# A minibinder against the helix and strand face of a DUF559 protein

The binder covered a surface of a bacterial DUF559 domain-containing protein where a helix lay beside a strand. Hydrophobic side chains ran between them, with glutamates clustered toward one end and a lysine at the other.

Target sequence: MIHALLDATQVLGTVEIDGATHEVCAEAVANHDRHTNLLTISLRAFIRSEKQDHIGEMTTPSWIPQPQTVTEHVEAGEAHEMANEVFATWRRKVYGLIPH

Starting binder, 94 residues: PSEEERRRAREIAEEFRRLLREYRELKRRGASEEELERVRRELREAARRVPAGAGRPLRRVKAIVITAIATNASEEELEEALREIEGLILEMDQ

Structure prediction before any mutation:
Amino acid sequence: MIHALLDATQVLGTVEIDGATHEVCAEAVANHDRHTNLLTISLRAFIRSEKQDHIGEMTTPSWIPQPQTVTEHVEAGEAHEMANEVFATWRRKVYGLIPH
Amino acid sequence: PSEEERRRAREIAEEFRRLLREYRELKRRGASEEELERVRRELREAARRVPAGAGRPLRRVKAIVITAIATNASEEELEEALREIEGLILEMDQ
Repeated sequence: MIHALLDATQVLGTVEIDGATHEVCAEAVANHDRHTNLLTISLRAFIRSEKQDHIGEMTTPSWIPQPQTVTEHVEAGEAHEMANEVFATWRRKVYGLIPH
Repeated sequence: PSEEERRRAREIAEEFRRLLREYRELKRRGASEEELERVRRELREAARRVPAGAGRPLRRVKAIVITAIATNASEEELEEALREIEGLILEMDQ
């Protein structure tokens, strides 16, 4: 049985690209399998238009980190705490990469 | 928790601290990925020895350590992690 533990996106800041303001976002999706005790966390970062209703044609800037997958053997009672810690760390890493 | 349970928890947390210090030193020296991966394996093996139902300080130490290796923490991030682990080890001595 796989349990969804986390599916979150947070805006960390903004950047201006070609005169337009974009949000820098971090995302984590975490699931736990109670049979195997495997915690899987997908981490990614992306930018999007600050005005979410507009469609951009831009490519992902090179400073946006590549997606990562974390897989760890974690008991069910610890899995949510672990996922939150990993996401918090991911947010800090992405934030530190945002150009000034 | 019994005296023996507290002693074991401290021992595991101190092992985490020692290994994470080694990991930070290896990163500082620019050690090979093979050497870094050896320490990651040792840290994961130590994490498997944390019992189900461990007290909150040890659970927190485990979370900090696993997060650091899983996210390829920088030397600076490892320094911060080690400071937090020190505080948690002191908390275990209550």

All structures and effects on binding described here were predicted by computer, not measured in a laboratory.

The binder's third helix supplied most of the starting interface. Its A63, I66, T67 and A70 rested against target V70, E72, M82, E85, V86 and T89, while its R59, R60 and K62 formed salt bridges with target E81, E85 and E78, respectively. From neighboring helices, binder R44 paired with target E72, and binder E77 with target K93.

## The middle of the third helix

The first design combined T67->D and T71->A, which together were expected to reduce affinity greatly. Binder T67 had rested on target E85, V86 and T89, and binder T71 had grazed target V86, T89 and K93. No reliable complex emerged afterward. Burying an aspartate beside a glutamate was plausibly costly, although the mutations were not separated. The starting sequence remained the working design.

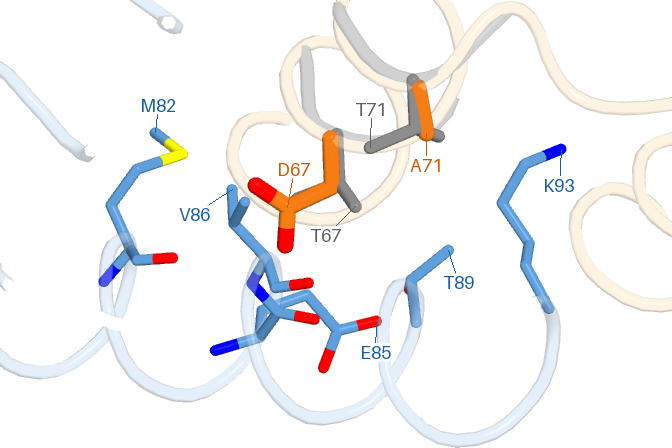
T67->D and T71->A laid onto the earlier pose near target E85, V86, T89 and K93, with old side chains gray, new ones orange and target residues blue. In every panel, a dashed line is a polar contact in that particular model; the description keeps to bonds found in a majority of the models.

T67->A alone was expected to enhance affinity greatly. Alanine kept contact with target E85 and V86 but not T89. Backbone hydrogen bonds appeared between binder A70 and target Q68 and between binder N72 and target K93. The smaller residue may have let the helix settle differently, outweighing the approach of binder E84 to the like-charged target E85. This became the working design.

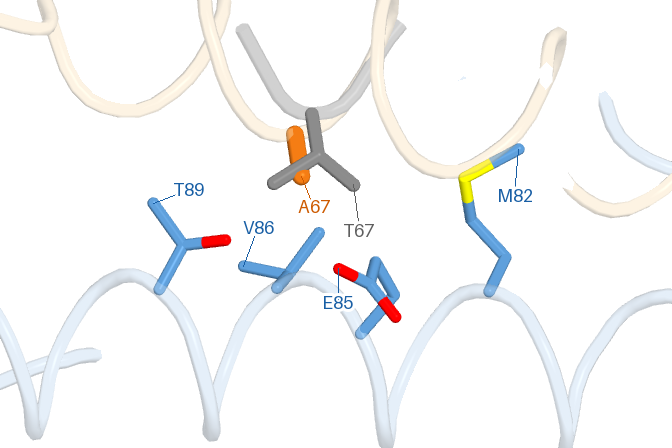
T67->A with target M82, E85, V86 and T89.

Next came A63->R with A67->V, a pair expected to reduce affinity. Arginine added salt bridges to target E81 and E85, and valine traded target V86 for T89. However, binder A70 lost its hold on target Q68 and V70, and binder R59 lost its bridge to target E81, perhaps outweighing the gains. Neither mutation was kept.

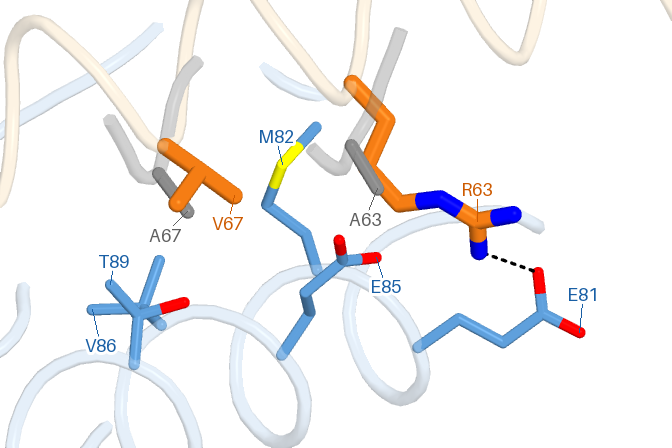
A63->R and A67->V with target E81, M82, E85, V86 and T89.

A67->T with I69->L was expected to enhance affinity, and became the working design. The restored threonine lay against target V86 and T89, while leucine only brushed target E72, where isoleucine had made no lasting contact. Binder R44, A52 and T71 gained packing against target E72, E75 and W90, respectively. Because this sequence differed from the start only by I69->L, its advantage over the start belonged to leucine, probably acting indirectly on how the helices sat.

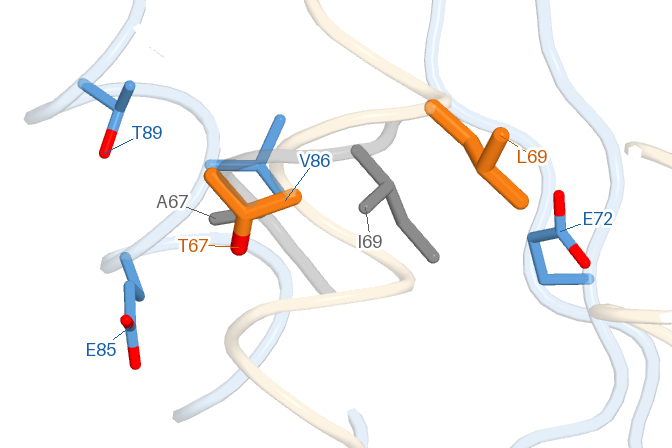
A67->T and I69->L with target E72, E85, V86 and T89.

## The flanking helices and the lysine end

A large reduction in affinity was expected from T71->W with E77->D. Binder T71 had fitted against target T89 and W90, and binder E77 had paired with target K93. The variant could not be placed dependably. Tryptophan may have been too bulky, or aspartate too short.

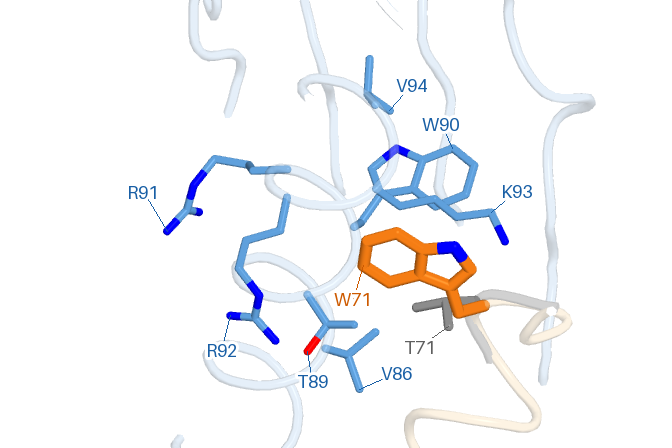
T71->W laid onto the earlier pose near target V86, T89, W90 and K93.

L43->A, in the binder's second helix, was expected to reduce affinity sharply, and left the binding arrangement uncertain. This leucine had no stable target contact, so the contacts offered no explanation. It may have supported the binder's own fold.

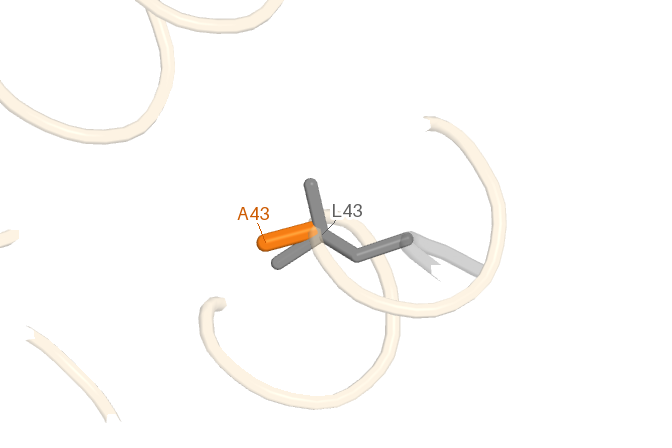
L43->A in the binder, with no target residue near enough to draw.

Together, R44->Y and R60->H were expected to reduce affinity substantially. The arginines had met target E72 and E85, respectively, and without them no convincing complex formed. Losing long, positive side chains beside an acidic surface was a likely cause.

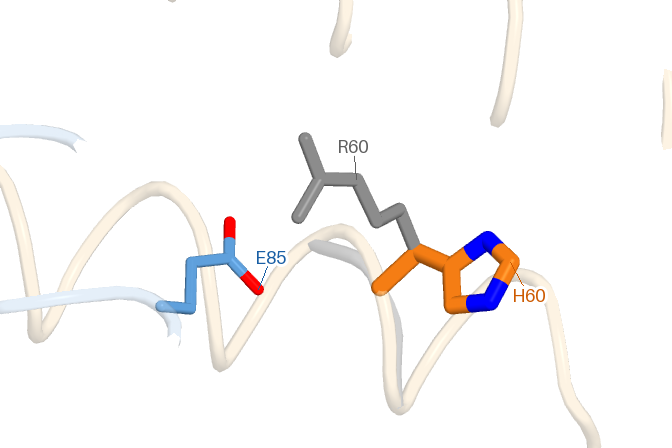
R60->H laid onto the earlier pose beside target E85.

The design carrying A73->M and E77->M was expected to have greatly reduced affinity. Binder M73, in the loop after the third helix, skimmed target T89 and K93, while binder M77 replaced the salt bridge to that lysine with uncharged packing. The binder shifted, and its R44, I66 and N72 lost packing against target E72, M82 and Q68, respectively.

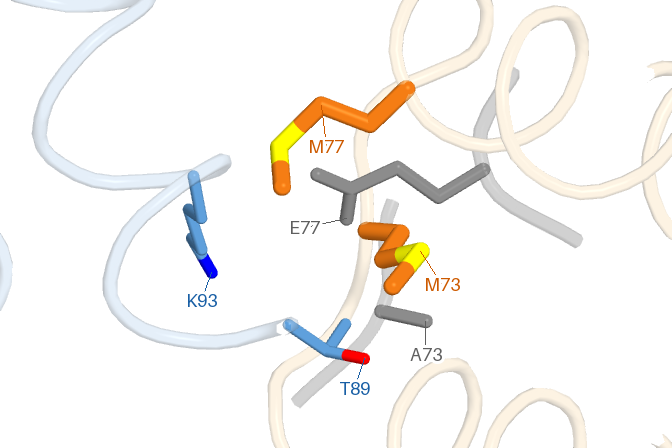
A73->M and E77->M with target T89 and K93.

## The target strand and the binder's adjoining loop

L69->Y was expected to reduce affinity markedly. Tyrosine formed a hydrogen bond with target E72, which leucine had only grazed, but binder N72 lost its packing against target Q68. The ring may have disturbed the seating that leucine allowed.

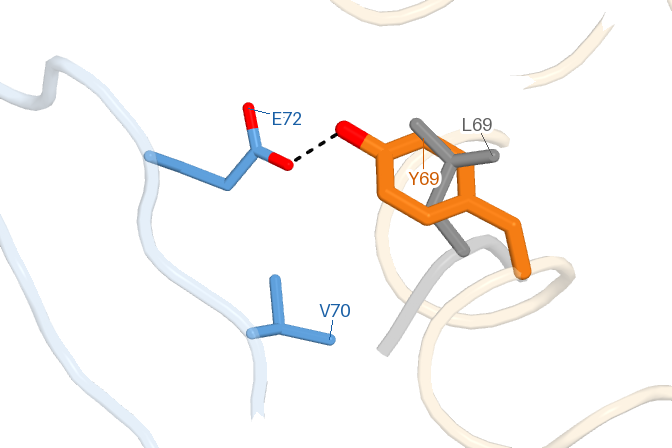
L69->Y with target V70 and E72.

For R60->K with I66->F, the expectation was reduced affinity. Phenylalanine retained isoleucine's contacts with target E72 and M82 and also reached target L39, I41, V70 and V86. Lysine, however, did not maintain arginine's bridge to target E85. Either that loss or crowding by the ring could have been responsible.

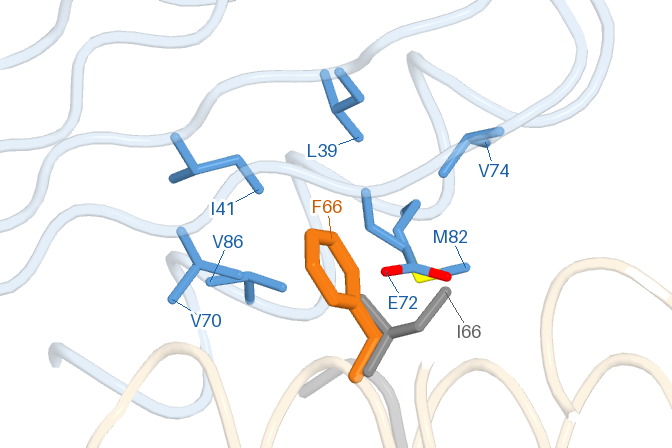
I66->F with target L39, I41, V70, E72, M82 and V86.

A73->D was expected to reduce affinity greatly. Aspartate formed a salt bridge with target K93, which alanine had scarcely reached, and the binder moved. Binder R56 and R59 gained bridges to target E85 and E81, but binder R44, A52 and A63 lost packing against target E72, E75 and M82. The added charge pairs apparently did not compensate for the altered fit.

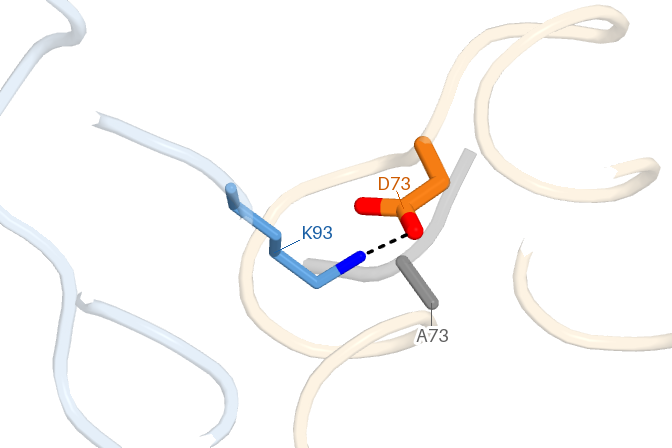
A73->D beside target K93.

Combining R60->M with A70->R was expected to reduce affinity severely, and gave no trustworthy placement. Binder A70 had nestled against target V70 and V86, where arginine probably lacked room. Methionine also removed the charge that had paired with target E85.

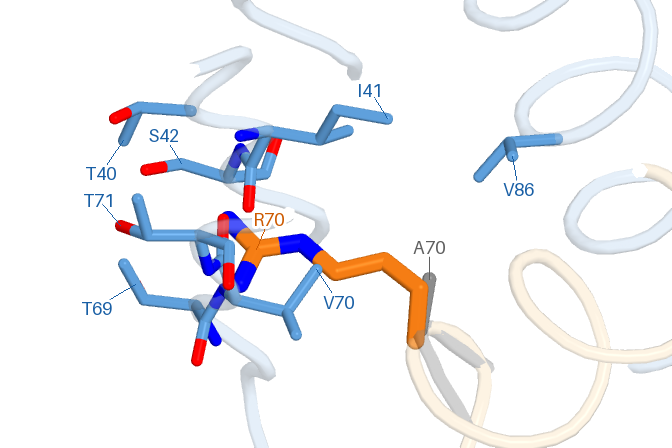
A70->R laid onto the earlier pose near target I41, V70 and V86.

With I66->A, a steep reduction in affinity was expected. Isoleucine had spanned target E72 on the strand and M82 on the helix, and the alanine variant had no well-defined bound position. A methyl group was probably too small to fill that space.

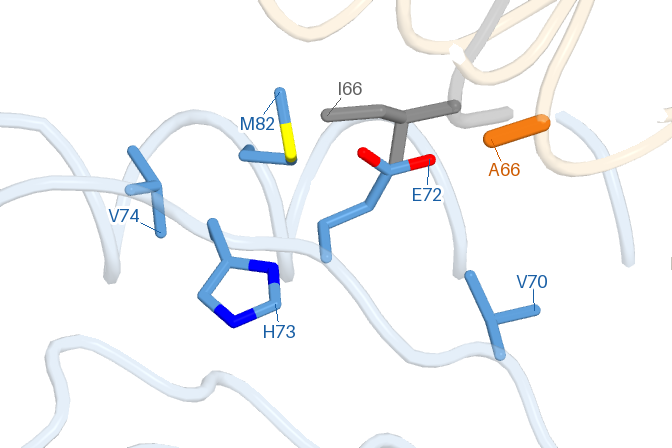
I66->A with target V70, E72, V74 and M82.

A68->I and N72->D were jointly expected to reduce affinity greatly. Binder position 68 made no sustained target contact before or after. Binder N72 had lain against target Q68 and made a backbone hydrogen bond with target K93, whereas aspartate hardly met either. Binder T67 and T71 also lost packing against target V86 and T89, suggesting that this end had loosened.

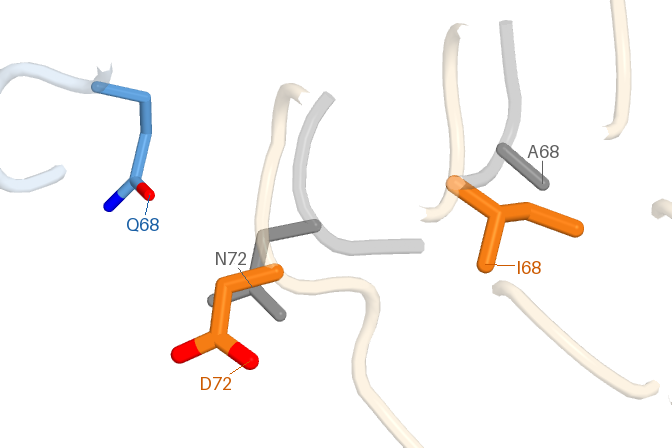
A68->I and N72->D with target Q68.

Greatly reduced affinity was also expected for I66->L with E77->Y, which yielded no reliable complex. Leucine's different branching may have fitted target E72 and M82 poorly, and tyrosine could not preserve the salt bridge to target K93.

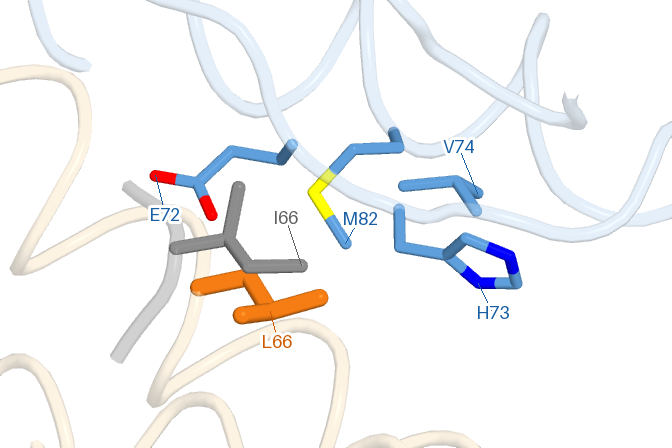
I66->L with target E72, H73, V74 and M82.

A73->E was expected to reduce affinity sharply. Alanine had lightly touched target K93, but the glutamate variant could not be positioned with confidence. As with aspartate, a nearby opposite charge was not enough, perhaps because this loop needed a small residue. The working design still carried only I69->L.

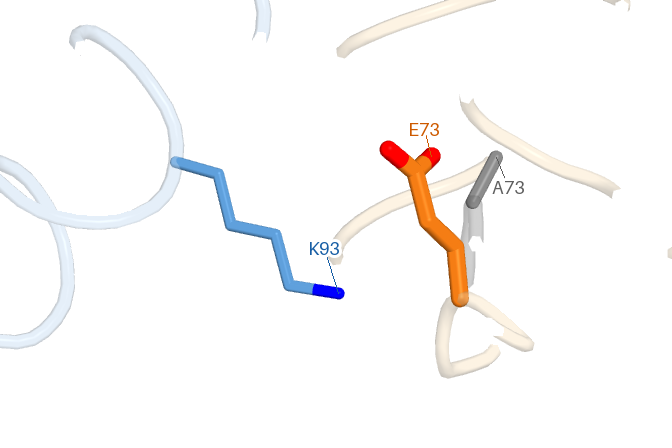
A73->E beside target K93.

## The acidic patch

R59->K with A63->K was expected to enhance affinity, and both mutations were kept. Binder K59 lay against target E78 and formed a salt bridge with it, where arginine had made only glancing contact. Binder K63 preserved alanine's packing against target M82 and bridged to target E81 and E85. Lysine's hydrocarbon stem and charged tip plausibly suited this mixed surface. Arginine at 63 had made similar contacts in a design that fared worse, but with a different accompanying mutation, so neither lysine could be credited alone.

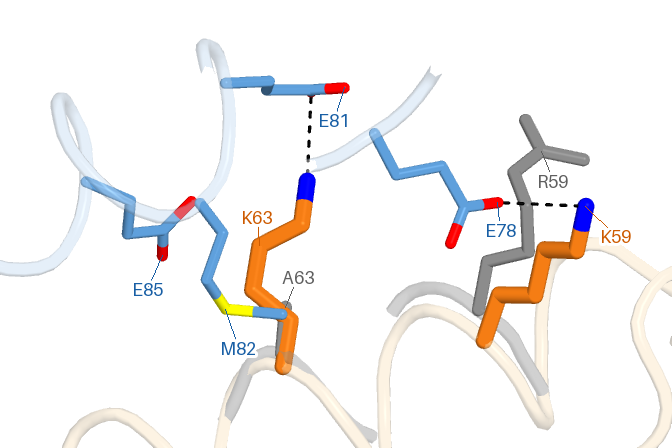
R59->K and A63->K with target E78, E81, M82 and E85.

## The interface as a whole

The best design carried R59->K, A63->K and I69->L, together expected to enhance affinity greatly over the start.

Final sequence: PSEEERRRAREIAEEFRRLLREYRELKRRGASEEELERVRRELREAARRVPAGAGRPLKRVKKIVITALATNASEEELEEALREIEGLILEMDQ

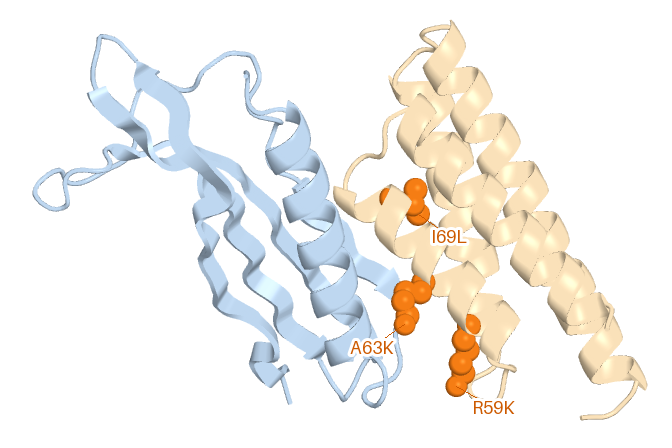
The final complex, with the target pale blue, the binder pale orange and side chains differing from the start as orange spheres.

The predictions favored a closely fitting third helix: binder I66 against target E72 and M82, a small A70 against target V70 and V86, and compact residues at binder 67 and 71 along the target helix. Leucine was preferred at binder 43 and 69 despite little direct contact. Around this center, they favored positive side chains at binder 44, 59, 60 and 63 facing the target's glutamates, with binder N72 and E77 holding target K93.

The predictions argued against shrinking binder 43 or 66 and against acids at binder 73. Less certainly, because the mutations came in pairs, they disfavored bulk at binder 70 or 71, acids at 67 or 72, and replacing R60 or E77. They did not reward a new salt bridge or hydrogen bond that shifted the binder out of its established pose.